# Changing an antibody against an HMA domain-containing protein

The target is an HMA domain-containing protein from Bacteroidota: MQTLRFTTSINCGNCVRAVTPALNELAGAGNWQVDTAVPEKVLTVQSDKLTPEQVVAAVQEEGFEITEA

The starting binder is an antibody Fv: VH: QVQLVQSGAEVKKPGSSVKVSCKASGGSSSFLAGSWVRQAPGQGLEWMGGISIVFGKANYAQKFQGRVTITADESTSTAYMELSSLRSEDTAVYYCARKGRNTPEDTGGAGNALAIWGQGTTVTVSS VL: QSALTQPASVSASPGQSITISCTGTSSEIGDDNFVSWYQQHPGKAPKLLIFDDDERPSGVSHRFSGSKSGNTASLTISGLQAEDEADYYCSSNLDGRRWVFGTGTKVTVL

Here is the predicted structure of the unmutated complex.
């Protein structure tokens, strides 16, 4: 199990709700978190199968900026 | 900014099919996920379906299930909507539309809204 | 599958405020649904005015505001101007991938 980390533009509760269906389908509920309280808006994803590129693509499709941290 | 340019107007006979293209240009070419919305003359907007490139899935409104196919070609940055078994009531303007992007300084493209629209493609179905 | 319900038309004089309602079922407009609003002038593609129930995109006038309560969303246009004469549509994002539009409202500036 690895933790992937990203800087994002997911900056509020509605933004988290907007990205939730995609991240749940990609990584599973409970296997990701967004810390909107920090300036970087850090997304963390716990997975032994996902690549950073897969996470980036899924979040970008939902309209948010994201880069691997 | 992403711009969406759609294929030109079509005149079709009942029972035939039409395939409308929507080419994304400007900004990131990998952003092809989107929706198709139609508007019959004097009528409102009607969502037809959309596609997720990342998950390789299309979703369709119940009314169009079985008659509409939405696909995308990433190599040409182009999405397609094909509507089969055309009837006169399918005469409409067909739009492609996509979510915008979110940035820290601009929340206008964020969320679940169709921020970017093509110019529309008029399809006329007449006998 | 029904469209979301909007009044067919609303009219007011310049400078006044109007409110357009958009009503759906609890599965169409509820806590887990995002409502957006679009303005459409004749012959033009729709333009996004409001997203996420009450947020304005950059460049949209502060005269446009949105709200949502229960199964009804509302668009308010304050300080009505001649260029606001257009058709207005609500839309709900049902689950991130599926959408439904309202029936549309024609706004007339008297």
């Amino acid at each position: 199990m690895q933790t992937l980390r990203f800087t994002t533009s997911i900056n509020c509760g509605n933004c988290v709700r907007a990205v939730t269906p995609a991240l749940n389908e990609l990584a599973g509920a409970g296997n990701w978190q967004v810390d909107t309280a920090v300036p970087e808006k850090v997304l963390t994803v716990q997975s032994d199968k996902l690549t950073p590129e897969q996470v980036v693509a899924a979040v970008q499709e939902e309209g948010f900026e994201i880069t691997e941290a | 900014q992403v711009q969406l340019v759609q294929s030109g107007a079509e005149v079709k006979k009942p029972g035939s099919s039409v395939k409308v293209s929507c080419k994304a240009s400007g900004g990131s070419s990998s952003f092809l996920a989107g929706s198709w919305v139609r508007q019959a003359p004097g009528q409102g907007l009607e969502w037809m379906g959309g596609i997720s490139i990342v998950f390789g899935k299309a979703n369709y409104a119940q009314k169009f299930q079985g008659r509409v196919t939405i696909t995308a070609d990433e190599s040409t940055s182009t999405a397609y909507m094909e509507l089969s078994s055309l009837r006169s009531e399918d005469t409409a303007v067909y739009y492609c539309a996509r979510k915008g992007r979110n940035t820290p300084e601009d929340t206008g493209g964020a969320g679940n809204a169709l921020a970017i629209w093509g110019q529309g493609t008029t399809v006329t179905v007449s006998s | 599958q029904s469209a979301l319900t909007q009044p067919a038309s609303v009219s007011a004089s310049p400078g006044q405020s109007i409110t357009i309602s958009c009503t759906g079922t609890s599965s169409e407009i509820g806590d887990d649904n995002f409502v957006s609003w679009y303005q459409q002038h004749p012959g033009k593609a729709p333009k996004l005015l409001i997203f996420d129930d009450d947020e304005r995109p950059s460049g949209v006038s502060h005269r446009f505001s949105g709200s949502k309560s229960g199964n009804t969303a509302s668009l308010t246009i304050s300080g009505l101007q001649a260029e606001d004469e257009a058709d207005y549509y609500c839309s709900s994002n049902l689950d991130g991938r599926r959408w439904v539009f309202g029936t549309g409202t024609k706004v007339t500036v008297l």

Numbering is sequential along each chain. Antibody residues are marked heavy or light, and unmarked residues belong to the target. All structures and outcomes are computed predictions rather than measurements.

The site spans two helices and nearby loops. At the start, heavy CDR2 covers Ala22, Leu26, Ala57 and Ala58 and hydrogen-bonds to Glu61. Heavy CDR3 runs along Ser9 and the loop from Gly63 to Glu65, while light CDR1 meets Asn14 and Arg17. Positive antibody side chains pair with Glu25 and Glu62. Each trial modifies the reference, the best design so far.

## Trial 1: heavy isoleucine 53 to valine and heavy valine 54 to proline

What do these changes do to predicted binding? It becomes much weaker.

In the reference, both backbones hydrogen-bond to Glu61, and heavy Val54 rests against Ala57, Ala58 and Glu61. The variant cannot be placed reliably. Proline lacks a backbone NH and may disrupt this grip, though neither change is isolated.

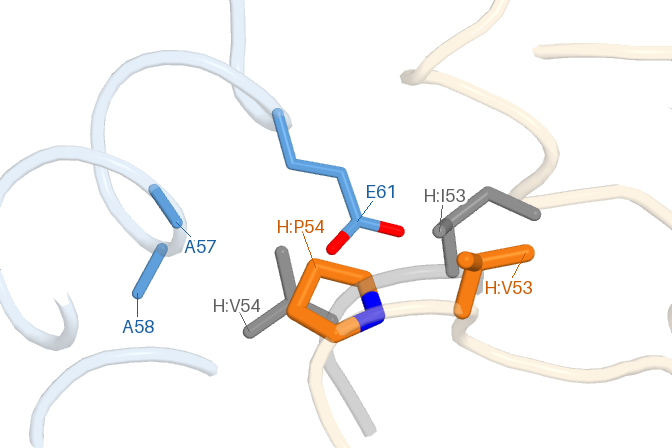
Heavy valine 54 to proline and isoleucine 53 to valine, with old side chains gray, new ones orange, and target Ala57, Ala58 and Glu61 blue. The close-ups each come from a single predicted structure, whose polar contacts are dashed; some don't hold up in repeat predictions, and the text doesn't count them.

## Trial 2: heavy phenylalanine 55 to tryptophan and heavy threonine 103 to isoleucine

True or false: this pair boosts predicted affinity? False; it goes down.

Heavy Phe55 covers Ala22, Glu25 and Leu26. Tryptophan loses Ala22, and the salt bridge from heavy Lys57 to Glu25 disappears, suggesting that the larger ring fits poorly. Heavy Ile103 also only grazes Glu65, where threonine sits snugly, so either change could matter.

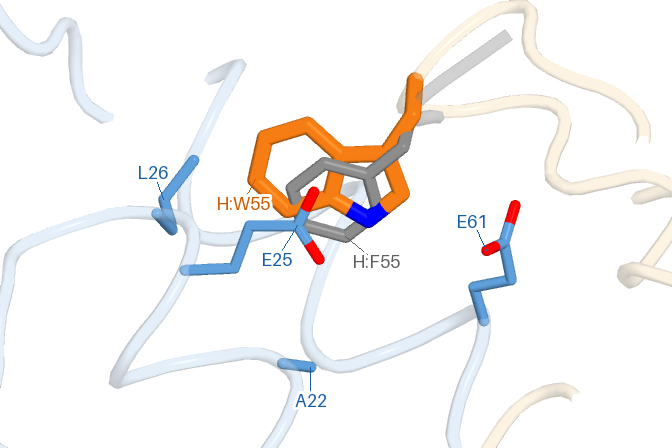
Heavy phenylalanine 55 to tryptophan, with target Ala22, Glu25 and Leu26.

## Trial 3: heavy glycine 111 to proline

Does this change tend to improve or spoil binding? It is predicted to improve it, and the variant becomes the reference.

Glycine merely brushes Glu62, whereas proline lies against Gly63 and Phe64. Heavy Arg101 gains contacts with Gln60 and Gly63, and heavy Pro104 with Glu65, although heavy Asn112 leaves Ala18. The ring probably adds nonpolar surface while stiffening heavy CDR3.

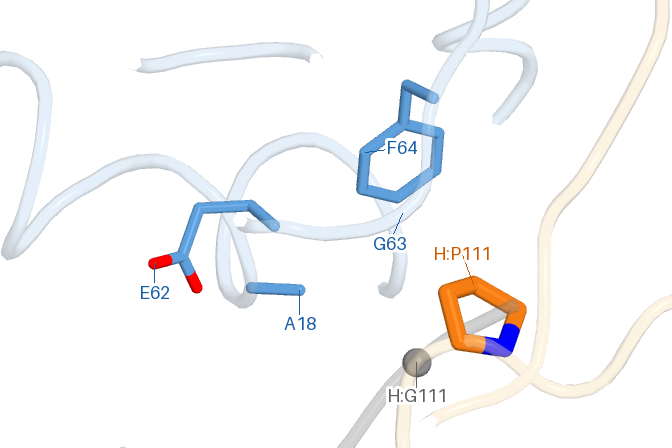
Heavy glycine 111 to proline, with target Ala18, Glu62, Gly63 and Phe64.

## Trial 4: heavy valine 54 to leucine and light aspartate 32 to serine

What consequence does this pair have? Modelled binding becomes much weaker.

Leucine keeps valine's contacts with Ala57 and Ala58 and its backbone hydrogen bond, but no longer nestles against Glu61. Light Ser32 loses the backbone hydrogen bond that aspartate makes to Arg17. Two separate patches suffer, and their shares are unknown.

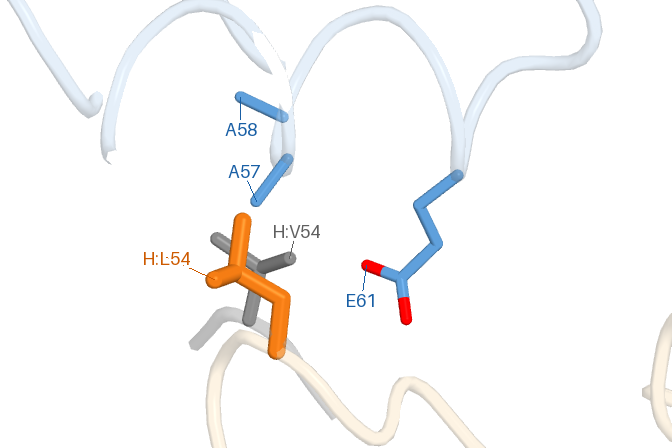
Heavy valine 54 to leucine, with target Ala57, Ala58 and Glu61.

## Trial 5: heavy glycine 100 to leucine and light arginine 97 to glutamate

True or false: these changes raise computed affinity? False; it falls sharply.

In this reference, light Arg97 in CDR3 forms a salt bridge with Glu62. Glutamate makes no lasting contact and is plausibly repelled by the acidic surface. Heavy Leu100, like glycine, only skims Gly63, but its neighbours lose contacts with Phe64 and Glu65, so its bulk may also disturb the loop.

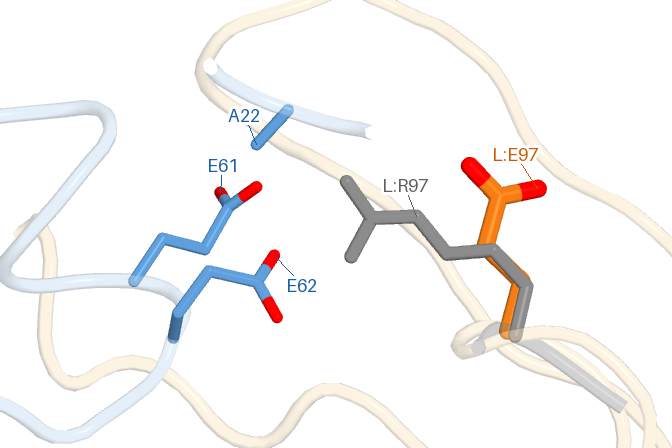
Light arginine 97 to glutamate, with target Ala22, Glu61 and Glu62.

## Trial 6: heavy valine 54 to isoleucine and heavy phenylalanine 55 to tryptophan

Does this pair improve or spoil predicted binding? It spoils it badly.

Isoleucine retains valine's contacts. Tryptophan again loses Ala22, the bridge from heavy Lys57 to Glu25 again breaks, and heavy Arg101 releases Gln60. The repetition casts suspicion on tryptophan without clearing isoleucine.

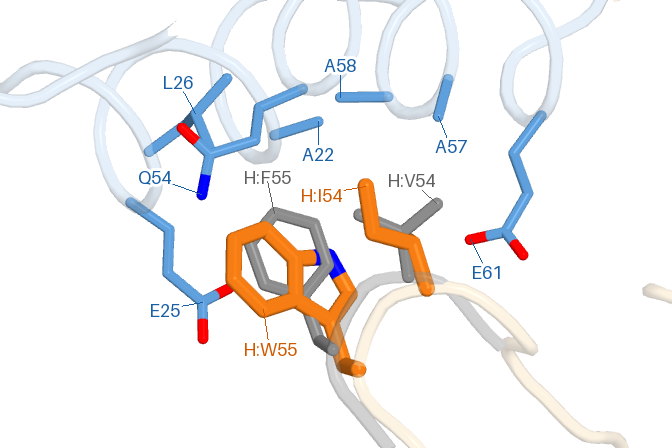
Heavy valine 54 to isoleucine and phenylalanine 55 to tryptophan, with target Ala22, Glu25, Leu26, Ala57, Ala58 and Glu61.

## Trial 7: heavy arginine 101 to asparagine and light aspartate 52 to glutamate

How does modelled binding respond? It becomes weaker.

Heavy Asn101 still touches Gly63 but lacks arginine's hydrogen bond to the Gln60 backbone, perhaps because it is shorter. Nearby hydrogen bonds rearrange, and heavy Pro104 leaves Ser9 and Glu65. Light position 52 hardly reaches Asn14 with either side chain, though its change may still contribute.

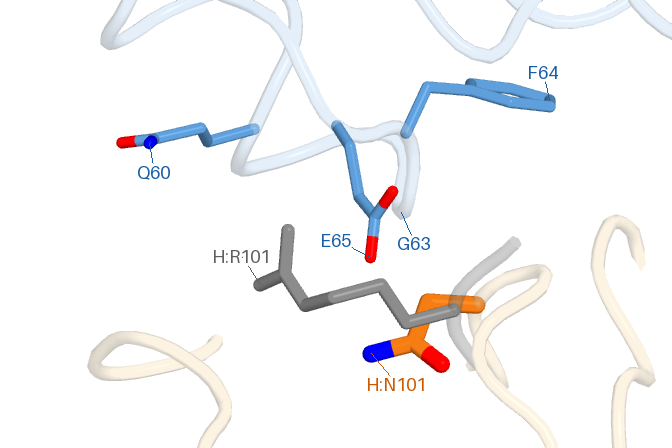
Heavy arginine 101 to asparagine, with target Gln60, Gly63, Phe64 and Glu65.

## Trial 8: heavy threonine 107 to isoleucine and light arginine 97 to glycine

True or false: this pair increases predicted affinity? False; it drops.

Heavy Ile107 touches Asn11 just as threonine does, while light Gly97 gives up the salt bridge to Glu62. Both trials that remove this arginine fare worse, suggesting that its charge is useful, although each includes a second change.

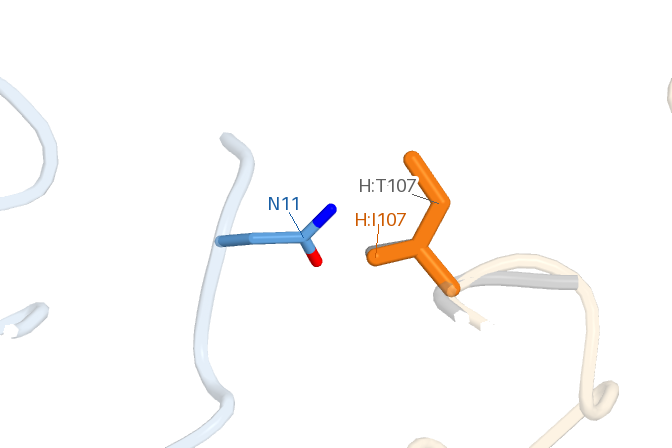
Heavy threonine 107 to isoleucine, with target Asn11.

## Trial 9: heavy proline 104 to arginine

Is this change expected to improve or spoil binding? It seems to do neither, so the reference stays.

Proline lies against Ser9 and Glu65. Arginine touches Thr7 and Ser9 and hydrogen-bonds to Glu65 through its backbone. The two sets of contacts appear to be worth about the same.

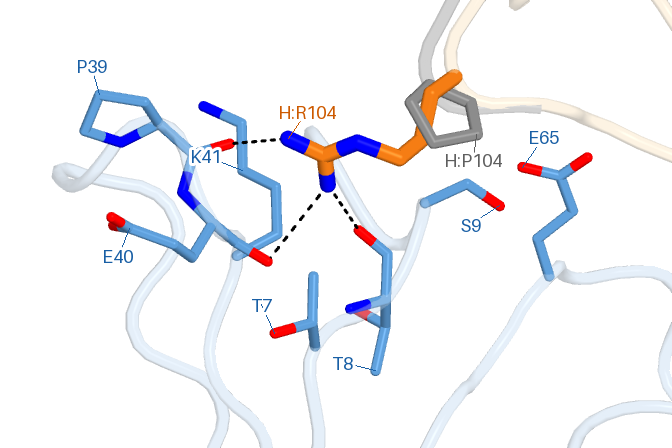
Heavy proline 104 to arginine, with target Thr7, Ser9 and Glu65.

## Trial 10: heavy valine 54 to lysine

What does this change do to computed binding? It becomes much weaker.

Lysine keeps Ala57 and Glu61 but loses Ala58, and neighbouring heavy Phe55 comes away from Ala22 and Glu25. This single change isolates the position. Despite the surrounding glutamates, the alanine patch apparently suits a compact nonpolar side chain far better than a long positive one.

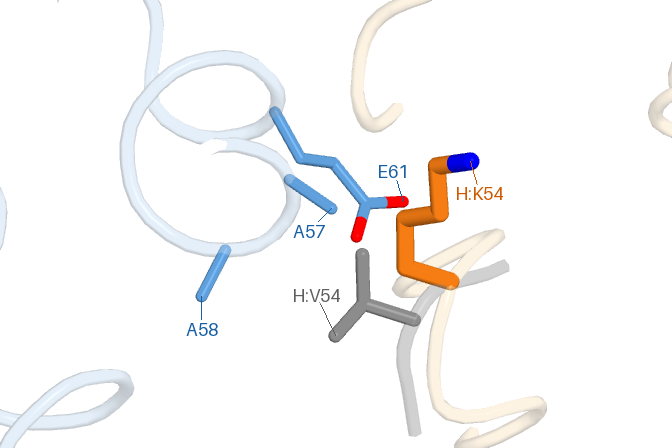
Heavy valine 54 to lysine, with target Ala57, Ala58 and Glu61.

## Trial 11: heavy proline 104 to asparagine

True or false: this change boosts modelled affinity? False; it stays about level, and the reference stands.

Asparagine keeps proline's contact with Ser9 but loses Glu65. Elsewhere, heavy Asn112 regains Ala18 while heavy Arg101 lets go of Gln60. Gains and losses may cancel at this tolerant position.

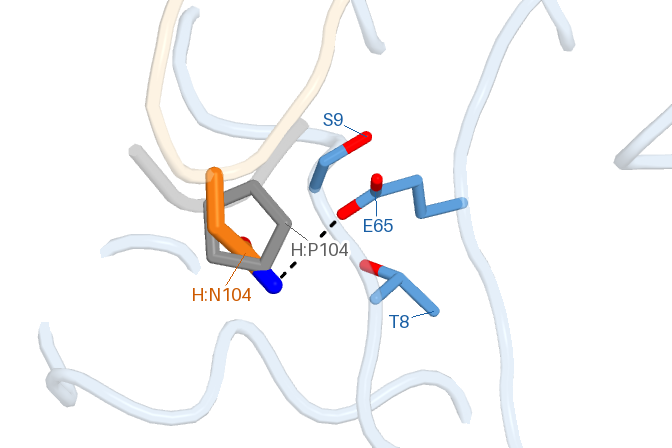
Heavy proline 104 to asparagine, with target Thr8, Ser9 and Glu65.

## Trial 12: heavy asparagine 102 to valine and light phenylalanine 34 to leucine

Do these changes help or harm predicted binding? They help, and both enter the reference.

Heavy Val102 keeps the backbone hydrogen bonds to Ser9 and Gly63, loses one to Glu65, and now fits against Ser9 as well as Phe64. Light Leu34 touches Asn14 and Arg17, as phenylalanine does. Heavy Arg101 trades Gln60 and Gly63 for a salt bridge with Glu65, heavy Pro111 reaches Ala18, and heavy Asn112 bonds to the Asn14 backbone. Valine's preference for an extended backbone may suit this stretch, but the credit belongs to the pair.

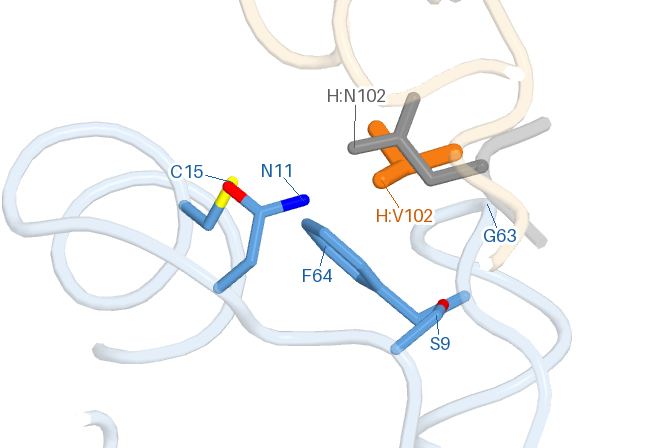
Heavy asparagine 102 to valine, with target Ser9, Gly63 and Phe64.

## Trial 13: heavy isoleucine 53 to lysine and heavy valine 54 to glutamine

What consequence do these changes have? Binding is predicted to weaken.

Both backbones still hydrogen-bond to Glu61. Glutamine stays against Ala57 and Ala58 but loses valine's close fit with Glu61. A longer, polar side chain may suit this patch poorly, though heavy Lys53 could share the blame.

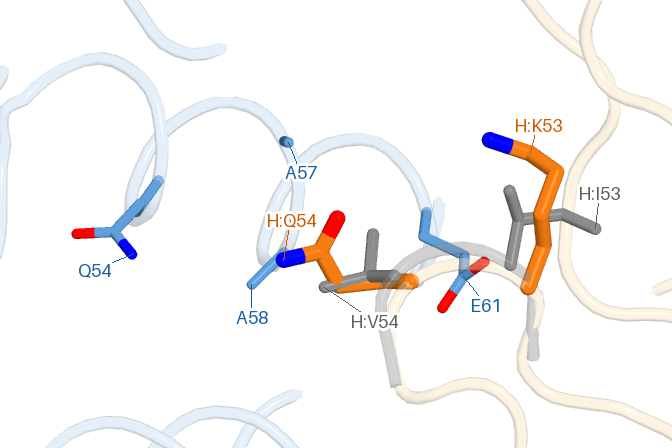
Heavy valine 54 to glutamine and isoleucine 53 to lysine, with target Ala57, Ala58 and Glu61.

## Trial 14: heavy lysine 99 to glutamate and heavy proline 104 to threonine

True or false: this pair raises predicted affinity? False; it falls steeply.

In the reference, heavy Lys99 forms a salt bridge with Glu62, and heavy Pro104 touches Glu65. No dependable bound structure emerges for the variant. Since heavy position 104 tolerates other changes, repulsion between the new glutamate and Glu62 is the likelier cause.

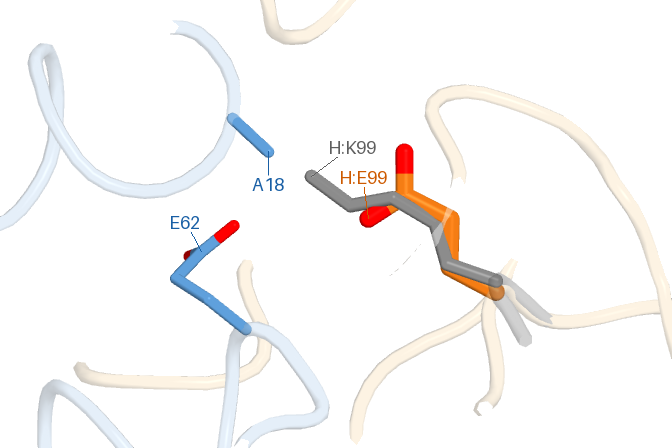
Heavy lysine 99 to glutamate, overlaid on the reference's pose, with target Ala18 and Glu62.

## Trial 15: heavy arginine 101 to methionine and heavy valine 102 to proline

Does this pair improve or spoil modelled binding? It spoils it severely.

Methionine touches Gly63 but cannot replace the salt bridge to Glu65. Proline keeps Phe64 but loses valine's backbone hydrogen bonds to Ser9 and Gly63, and other loop contacts with Glu65 and Asn11 vanish. Its missing NH and constrained backbone plausibly pull the loop out of alignment, though the changes are not separated.

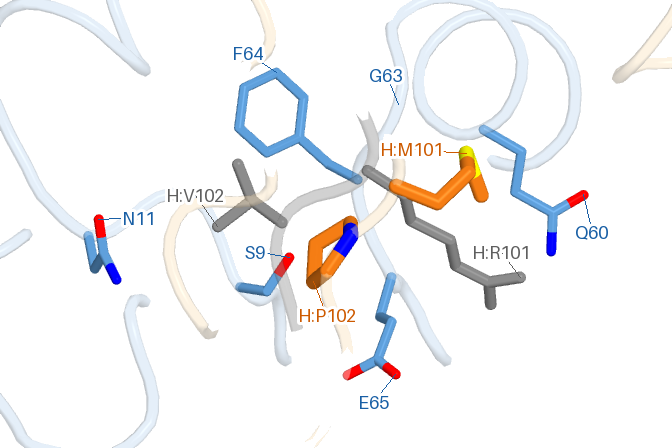
Heavy valine 102 to proline and arginine 101 to methionine, with target Ser9, Gly63, Phe64 and Glu65.

## Trial 16: heavy proline 104 to asparagine and light leucine 34 to arginine

What happens to predicted binding? It becomes stronger, and both changes join the reference.

Where proline simply touches Glu65, heavy Asn104 hydrogen-bonds to it through both backbone and side chain. Light Arg34 turns leucine's contact with Asn14 into a hydrogen bond and stays against Arg17 despite their like charges. Asparagine alone is neutral in trial 11, which points toward the arginine, but the reference and asparagine's contacts differ here, so both may contribute.

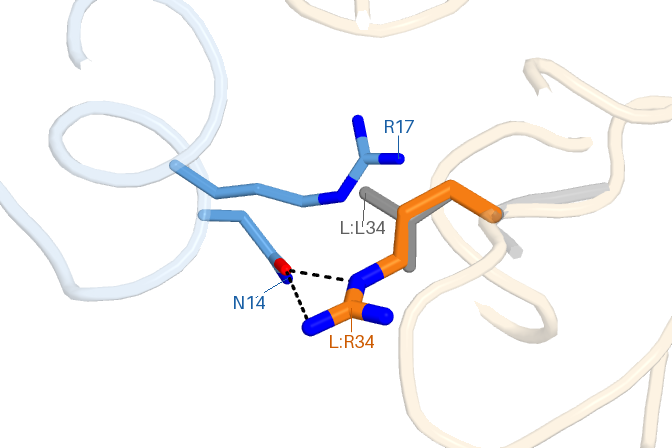
Light leucine 34 to arginine, with target Asn14 and Arg17.

## Trial 17: heavy isoleucine 53 to valine and heavy threonine 103 to serine

True or false: these changes boost computed affinity? False; it holds roughly level, and neither is kept.

Heavy Val53 preserves the backbone bond to Glu61, and heavy Ser103 still meets Glu65, although heavy Pro111 loses Ala18. The two removed methyl groups seem dispensable, which further implicates proline in trial 1.

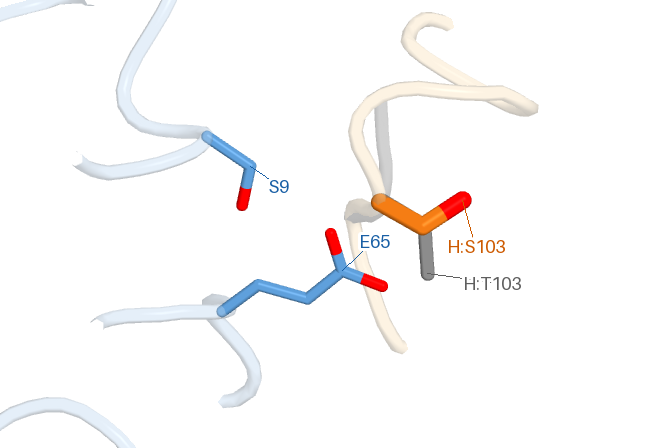
Heavy threonine 103 to serine, with target Ser9 and Glu65.

## Trial 18: heavy serine 30 to isoleucine and heavy arginine 101 to leucine

Does this pair improve or spoil predicted binding? Apparently neither, and the reference remains.

Heavy Ile30 in CDR1 touches Gln60 as serine does. Heavy Leu101 keeps Gly63 but forfeits the salt bridge to Glu65. That bridge may be worth little, unless the new nonpolar side chains compensate.

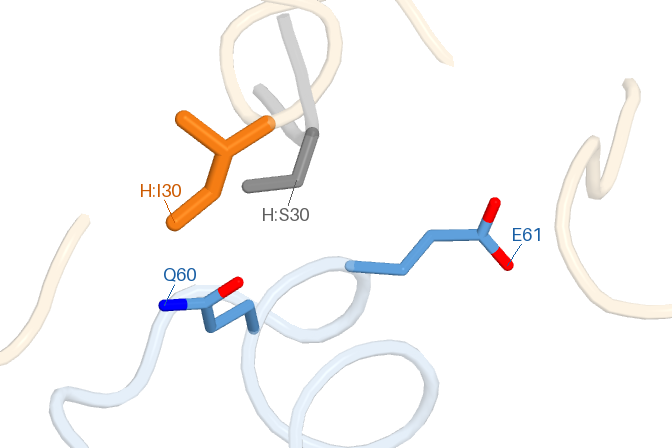
Heavy serine 30 to isoleucine, with target Gln60 and Glu61.

## The final design

The best design comes from trial 16 and is predicted to bind far better than the start. It carries heavy asparagine 102 to valine, heavy proline 104 to asparagine, heavy glycine 111 to proline and light phenylalanine 34 to arginine.

Its sequence is: VH: QVQLVQSGAEVKKPGSSVKVSCKASGGSSSFLAGSWVRQAPGQGLEWMGGISIVFGKANYAQKFQGRVTITADESTSTAYMELSSLRSEDTAVYYCARKGRVTNEDTGGAPNALAIWGQGTTVTVSS VL: QSALTQPASVSASPGQSITISCTGTSSEIGDDNRVSWYQQHPGKAPKLLIFDDDERPSGVSHRFSGSKSGNTASLTISGLQAEDEADYYCSSNLDGRRWVFGTGTKVTVL

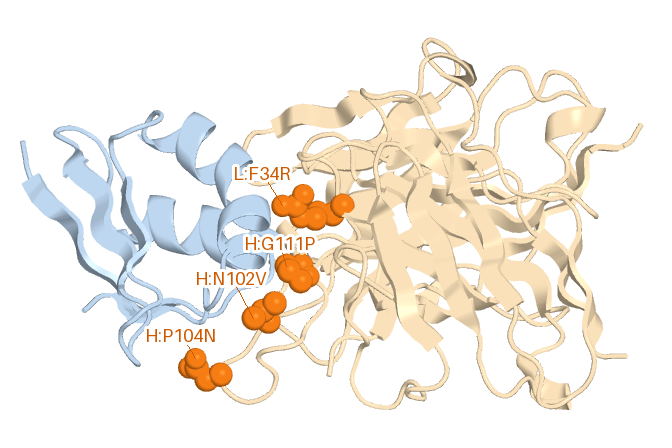
The whole final complex, with the target pale blue, the binder pale orange and side chains that differ from the start as orange spheres.

## What this target wants from a binder

On the helices, the predictions favor compact, nonpolar heavy Val54 against Ala57 and Ala58, heavy Phe55 over Ala22 and Leu26, and a CDR2 backbone free to hydrogen-bond to Glu61. They also favor keeping positive side chains at heavy 57, heavy 99 and light 97, facing Glu25 and Glu62.

Around Gly63 and Phe64, they favor proline at heavy 111, the only gain traced to a single change. Paired changes support valine at heavy 102, with its backbone bonded to Ser9 and Gly63, and hydrogen-bonding side chains at light 34 and heavy 104, facing Asn14 and Glu65 respectively. Heavy 104 is fairly tolerant, and heavy 53 and heavy 103 accept slightly smaller side chains.

The predictions count against designs with proline at heavy 54 or heavy 102, larger side chains at heavy 54 or heavy 55, or glutamate at heavy 99 or light 97. Of these, only lysine at heavy 54 is tested alone, so the other warnings are inferences from pairs.